User: The target is a molybdopterin-binding protein from Thalassospira.

Target sequence: MTESFSGKIKDKLIAAKRKWAEDGRLMTGAPDTARENRLPPGQRLVTDWPVLDLGITPHVTADDYQLEINGQVKKPMTLSFSDLLDLPHVTAKNDIHCVTSWSRYDNHWQGVLATTLAEMVGPLPAARHVLFTAHDGYTTNVRIEQFLDDDVLLAHHWEGEPLSEEHGGPLRVVIPKLYFWKSAKWVRKITFARDDRPGFWEERGYHNNADPWTEERYDTD

Starting minibinder: HWTPEERALRREEKALLKKVFAIFKRLAKYSRENPQDPSDPEWNRLQREFNALHRRYFQIFLLLQ

This is the structural model for those sequences.
Amino acid sequence: MTESFSGKIKDKLIAAKRKWAEDGRLMTGAPDTARENRLPPGQRLVTDWPVLDLGITPHVTADDYQLEINGQVKKPMTLSFSDLLDLPHVTAKNDIHCVTSWSRYDNHWQGVLATTLAEMVGPLPAARHVLFTAHDGYTTNVRIEQFLDDDVLLAHHWEGEPLSEEHGGPLRVVIPKLYFWKSAKWVRKITFARDDRPGFWEERGYHNNADPWTEERYDTD
Amino acid sequence: HWTPEERALRREEKALLKKVFAIFKRLAKYSRENPQDPSDPEWNRLQREFNALHRRYFQIFLLLQ
Repeated sequence: MTESFSGKIKDKLIAAKRKWAEDGRLMTGAPDTARENRLPPGQRLVTDWPVLDLGITPHVTADDYQLEINGQVKKPMTLSFSDLLDLPHVTAKNDIHCVTSWSRYDNHWQGVLATTLAEMVGPLPAARHVLFTAHDGYTTNVRIEQFLDDDVLLAHHWEGEPLSEEHGGPLRVVIPKLYFWKSAKWVRKITFARDDRPGFWEERGYHNNADPWTEERYDTD
Repeated sequence: HWTPEERALRREEKALLKKVFAIFKRLAKYSRENPQDPSDPEWNRLQREFNALHRRYFQIFLLLQ
């Protein structure tokens, strides 16, 4: 069963959605412009969002949710889910590419742009990498330029519904240009770092960059 | 200084990781060779095998914390 928001969070979300609709915000760069080949090498198109069933979820609720942003920044901060709902929001459309060879077109997300968060905390010149830590202890990493891309967001809704626990509710990272393991579920902490720190799967042989278009699935030895 | 139980879990972890990468390579190769069959039973079998290995690997990670 998917977890639903509490009454207080539901009320704030309804008010926020009304404001977003009045603002008319639309994410530029949506992939509705025709690209003849939207399917990276070695991928198959699916119509459902397959679940990797780990059997364990962290069971973090929106009411208890906190996102810490720290490291090489001017103003580190910790945001509640309610704080996140006060930020400017976008609706974004993008494709998902999973390293296990499935892709799903035309996903509709609602959330906060990574650049909005970055503007709030002010990354220092030494910040070269961004490290994600999830509520279940999962970690992954990207270069700061990849985090600051205009199509990166922290999402709480998919296809008009709150994210389910198994897909990363109440909040996940979405980095559409990279294989989906870089899009951390249940993100708890975003660290701007001078030095790279390969995350959970990268330490275990997954490719450090994860570009689907050059099939960066794993390290070749 | 690992207990015998912890040592056995780390052996299983190492073996599982090898299997995970074998399935990785097989999924990518299979998808390139068989791109357009939405009910492909072999594709679905490989996906299920990967999920089971991946789940067990993560469970071992949690046990070793």

Reply: All structures and outcomes here come from comparing computed models of the interface, not from measurements.

User: How does the binder substitution pair D40->S/Q47->L change affinity?

Reply: It is predicted to lower it, so the starting design remains the baseline. Binder loop residue 40 loses its salt bridge to target R44. On helix 2, leucine 47 rests against target P50 and T100 but cannot make glutamine's hydrogen bond to the T100 backbone. Either polar loss could be responsible.

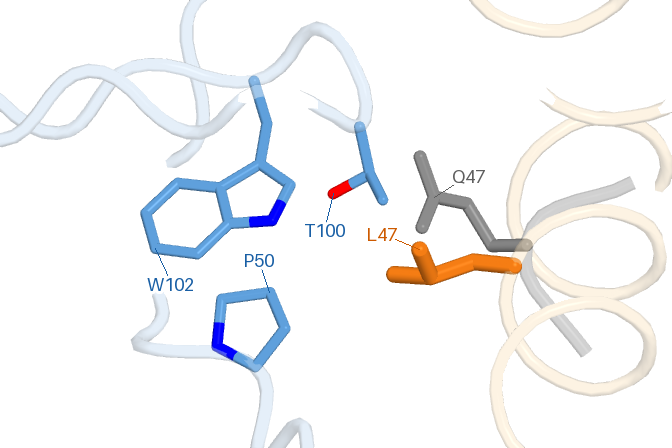
Q47->L beside target P50, T100 and W102, with the old side chain gray, the new one orange and target residues blue. Only one of the repeated predictions is pictured each time, with dashes for its possible hydrogen bonds; the text counts only contacts that most of the models share.

User: Is F24->R/S31->A worth synthesizing for tighter binding?

Reply: No, it is expected to bind worse. On helix 1, arginine keeps phenylalanine's contacts with target V99, T100 and Y206, reaches Y218 and hydrogen-bonds to Y206. Alanine stays against target G42 and R44 and adds Q43. Placing a charge in a largely nonpolar patch may outweigh these gains, though this step does not separate the substitutions.

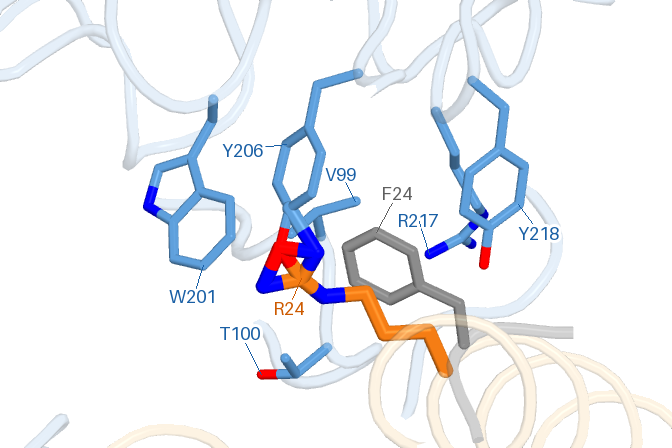
F24->R among target V99, T100, Y206 and Y218.

User: Before I order F21->Y/F24->V, does it hurt binding?

Reply: No, it is essentially neutral in the predictions, and the baseline stays. Tyrosine 21, on helix 1, adds hydrogen bonds to the backbone of target R204 and G205. The smaller valine 24 loses target T100 and Y206, keeping V99 and touching Y218. Gain and loss may cancel.

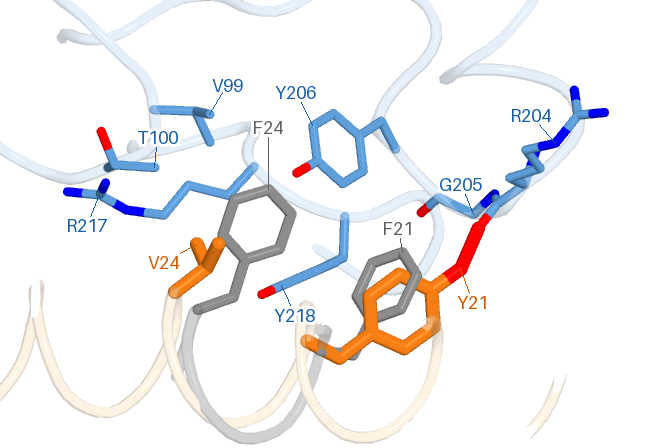
F21->Y/F24->V with target V99, R204, G205, Y206 and Y218.

User: Is Y30->L worse at binding than the baseline?

Reply: No, it is predicted to be far better and becomes the baseline. The helix 1 tyrosine has no lasting target contact, whereas leucine's backbone hydrogen-bonds to target R44. Nearby, binder P35 gains a main-chain hydrogen bond with target L45, and binder S31 meets target Q43. Since the new bonds use backbone atoms, leucine probably acts indirectly, letting the helix end and following loop settle against the target.

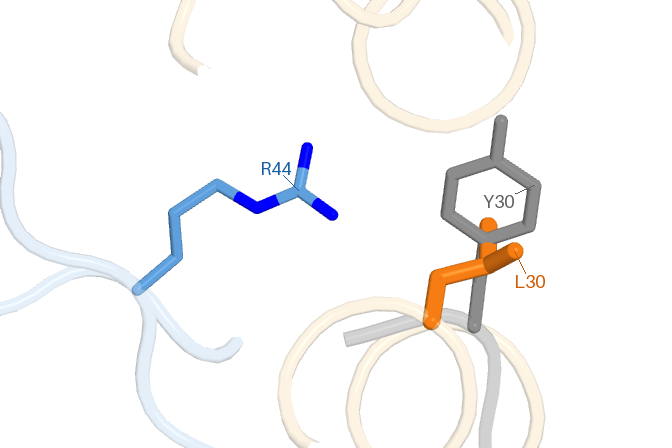
Y30->L next to target R44.

User: What is your verdict on Y57->T: help, hindrance or neither?

Reply: A predicted help, and it is carried forward. On helix 2, threonine keeps tyrosine's contacts with target F200 and W201 but gives up packing and hydrogen bonding with R204. Binder E13 now lies against that arginine, so removing the ring may make room for an oppositely charged partner.

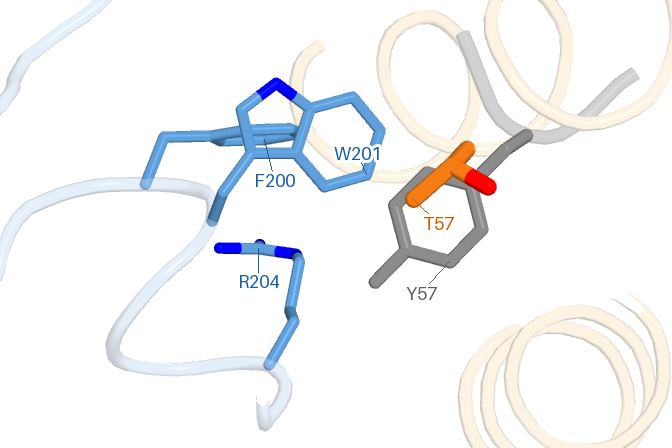
Y57->T beside target F200, W201 and R204.

User: What does N51->Q do to affinity?

Reply: Computed affinity is about unchanged, so it is not kept. The helix 2 asparagine only grazes target V51 and L52. The longer glutamine lies against target L52 and hydrogen-bonds to D53, but those bonds may merely replace ones to water.

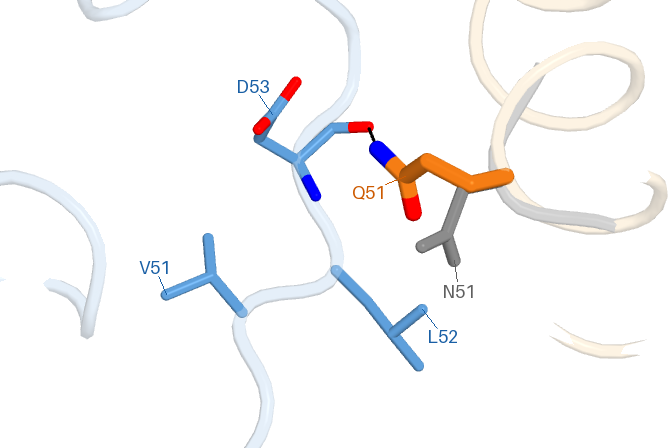
N51->Q with target V51, L52 and D53.

User: Is D37->W worth making if I want a tighter binder?

Reply: No, its predicted binding is far worse. Tryptophan spreads over target R44, V46 and W102, but this loop position loses its backbone hydrogen bond to R44. Binder E13, V20 and L27 also lose their respective contacts with target R204, Y206 and T100, suggesting that accommodating the indole shifts helix 1.

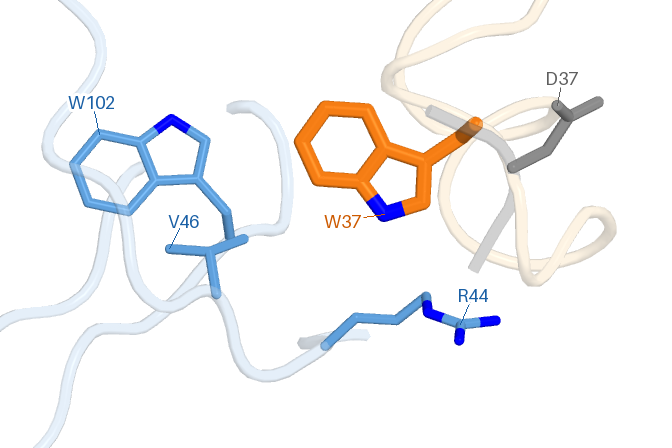
D37->W near target R44, V46 and W102, with the old binder overlaid on the new pose.

User: Would F24->I/F58->Y harm binding if I ordered it?

Reply: No, it is modelled as neutral, leaving the baseline in place. Isoleucine 24 holds target V99, R217 and Y218 but loses T100 and Y206. On helix 2, tyrosine 58 trades contact with target F200 for a hydrogen bond to D136. The added bond may offset the reduced packing.

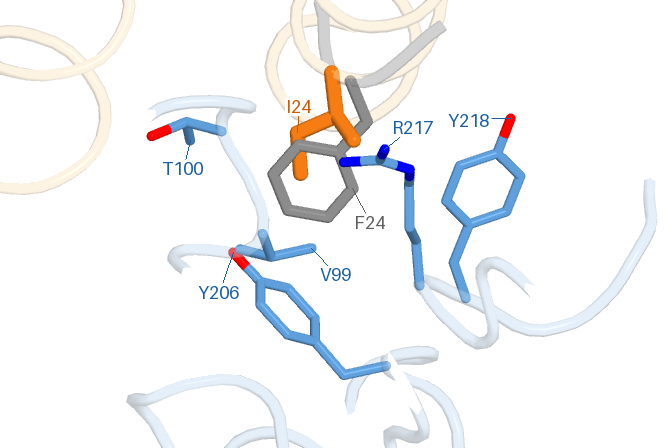
F24->I among target V99, T100, Y206, R217 and Y218.

User: Does D37->Y/R55->I bind less well than the baseline?

Reply: No, the predictions are comparable, and neither substitution is kept. Isoleucine 55, on helix 2, loses target D53 but still touches L54 and G55. Unlike tryptophan, tyrosine 37 preserves the backbone hydrogen bond to target R44, so a ring seems tolerable there while that bond survives.

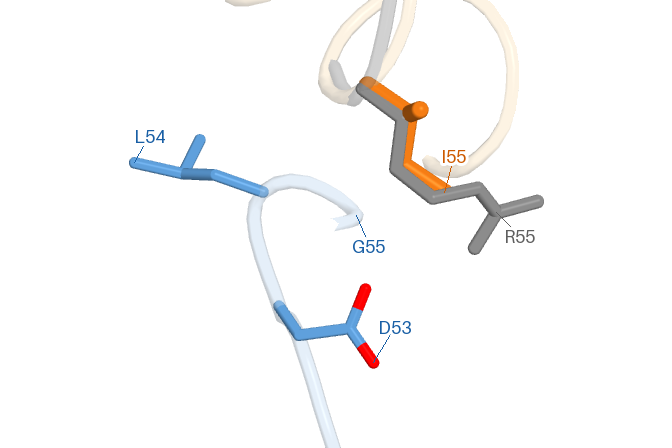
R55->I beside target D53, L54 and G55.

User: Is L27->S a help, a hindrance or neither?

Reply: Neither, by prediction, so leucine stays. Serine replaces this helix 1 residue's packing against target T100 with hydrogen bonds to the T100 backbone and S101. Meanwhile, binder A28 loses its own bond to target S101. This looks like an even exchange.

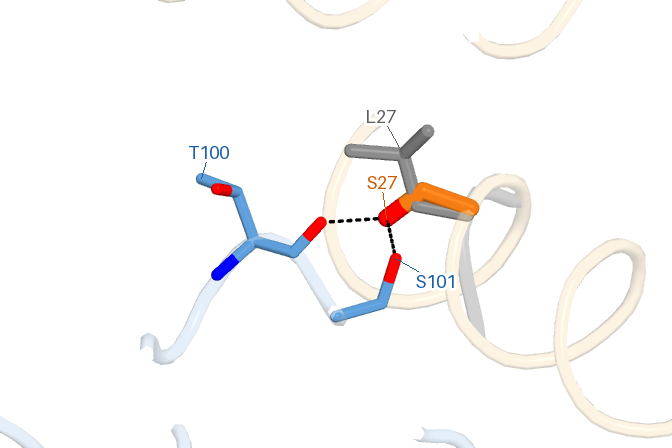
L27->S with target T100 and S101.

User: How does E13->W affect affinity?

Reply: It is expected to lower it. Tryptophan contacts target F200 and R204 from helix 1, but glutamate's salt bridge to R204 is gone. Charge pairing appears to be worth more here than added nonpolar surface.

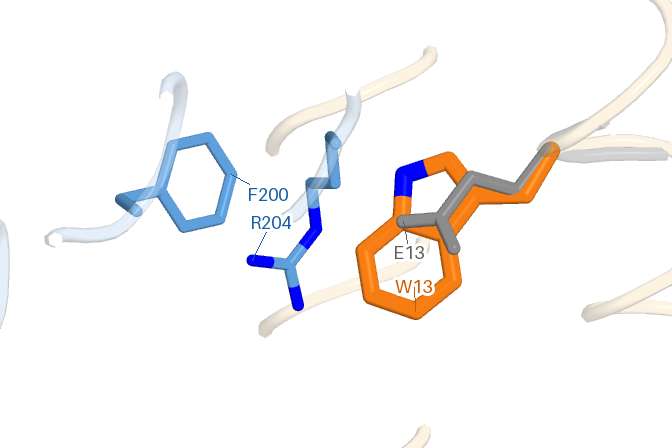
E13->W beside target F200 and R204.

User: Should I synthesize Q36->S for tighter binding?

Reply: Probably not, as modelled binding looks unchanged. Glutamine only brushes target L45, and serine only brushes target R44, so this loop side chain seems to contribute little.

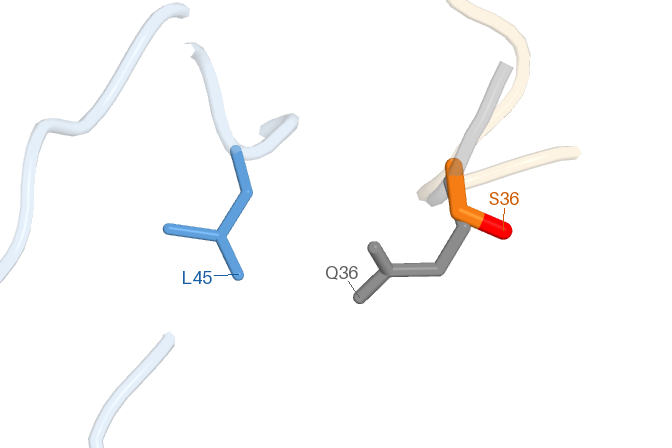
Q36->S near target L45.

User: Before W43->F goes on the order sheet, does it hurt binding?

Reply: No, it is predicted to be neutral and is not adopted. The smaller ring on helix 2 still leans on target R44, while exchanging W102 for S101. Either aromatic seems able to cover the arginine.

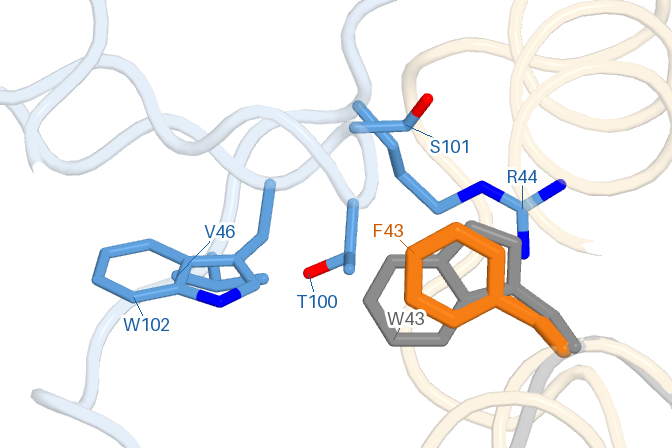
W43->F with target R44, S101 and W102.

User: Is E13->K/F24->V a poorer binder than the baseline?

Reply: Yes, it is computed to be worse. Lysine 13 replaces the salt bridge with a positive charge close to target R204, while valine 24 loses target V99, T100 and Y206. Both may matter, but the E13->W result and the earlier neutral step containing valine make the charge reversal the likelier cause.

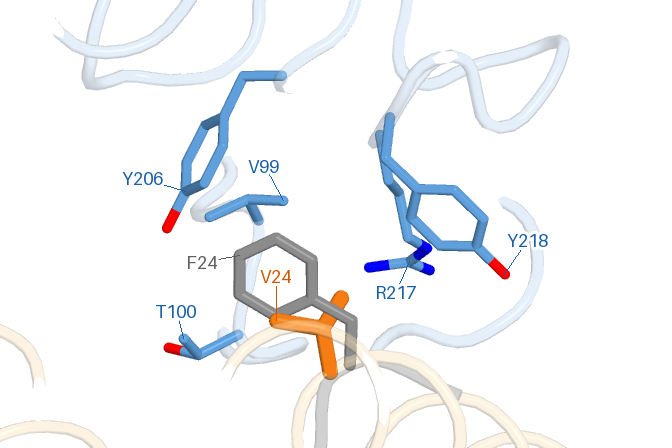
F24->V among target V99, T100, Y206, R217 and Y218.

User: And F24->I alone: does it help, hinder or do neither?

Reply: Neither, really, in the predictions, so phenylalanine remains. Isoleucine loses target T100 but retains V99, Y206, R217 and Y218. A sizeable aliphatic side chain apparently serves about as well as the ring.

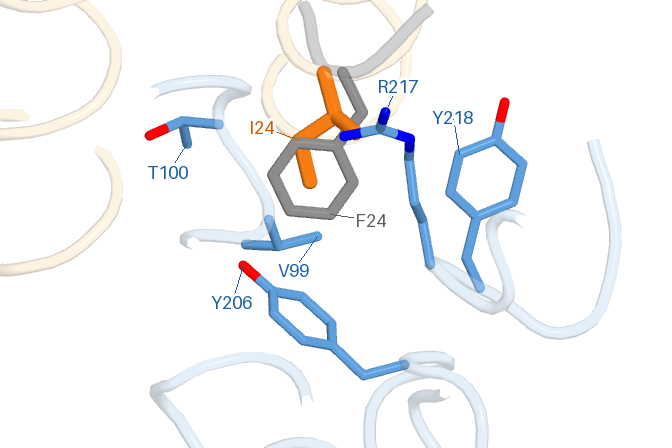
F24->I beside target V99, T100, Y206, R217 and Y218.

User: How does F50->V/H54->Q change affinity?

Reply: It is predicted to raise it, and both helix 2 substitutions enter the baseline. Valine 50 keeps target T100 and releases L52. Glutamine 54 keeps target W201, leaves target L54 and gains a hydrogen bond to Y206. That bond or reduced crowding may explain the gain, but neither substitution is tested alone.

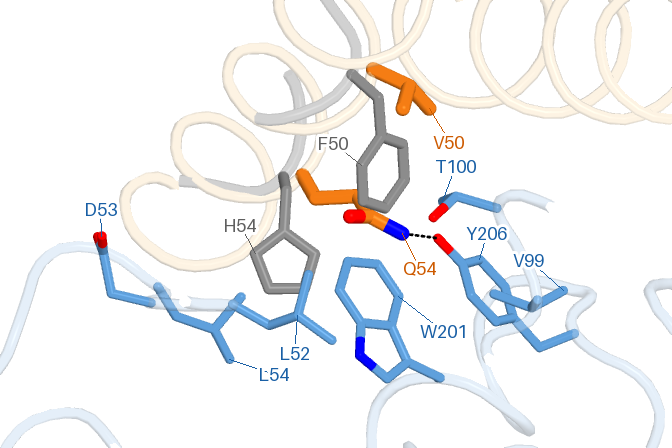
F50->V/H54->Q with target L52, L54, T100, W201 and Y206.

User: Is D40->N/R55->K worth making to tighten binding?

Reply: Probably not, since computed binding is about the same. Position 40 loses its salt bridge to target R44, and binder L30 and N34 lose their backbone bonds to it, although binder P38 gains one. Lysine 55 adds a salt bridge to target D53, which may compensate.

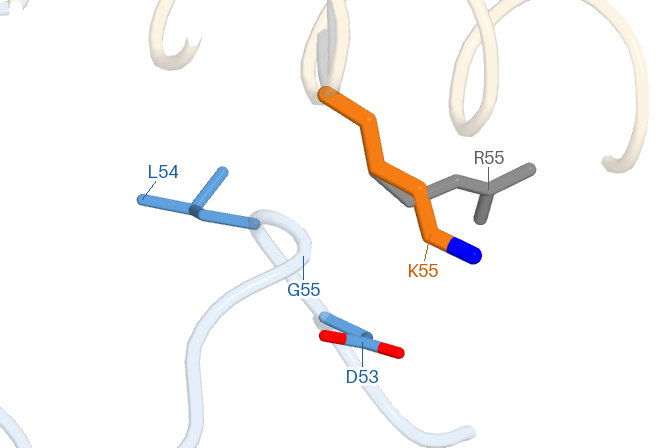
R55->K beside target D53, L54 and G55.

User: Which design ranks best overall?

Reply: The one carrying Y30->L/F50->V/H54->Q/Y57->T. It is predicted to bind far better than the start, and its interface is modelled with confidence.

Final sequence: HWTPEERALRREEKALLKKVFAIFKRLAKLSRENPQDPSDPEWNRLQREVNALQRRTFQIFLLLQ

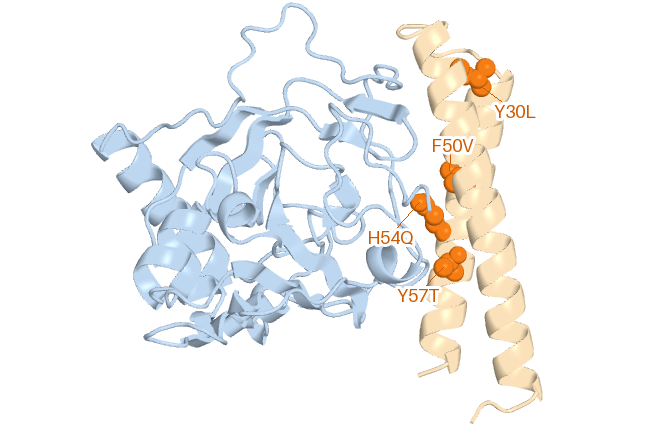
The whole final complex, with the target pale blue, the binder pale orange and side chains that differ from the start as orange spheres.

User: What does this target want from a binder?

Reply: On helix 1, the predictions favor an acidic residue at 13 facing target R204, an aromatic at 21, and a sizeable hydrophobic residue at 24, the last two covering the patch around target V99, Y206 and Y218. They strongly prefer leucine to tyrosine at 30, apparently because the neighboring backbone can then bond to target R44 and L45.

On helix 2, they accept either tryptophan or phenylalanine at 43 against target R44. They favor valine 50 together with glutamine 54, near target T100, W201 and Y206, and threonine over tyrosine at 57. Binder F58 and F61 cover target F200, and binder L62 meets target I56. Glutamine 47, bonded to target T100, looks worth keeping, though that evidence comes from a paired substitution. Binder positions 27, 36, 51 and 55 appear more permissive, and extra polar contacts there bring no clear predicted gain.

The predictions argue against removing the acid at binder position 13, placing tryptophan at 37 and, less certainly, putting a charge at 24.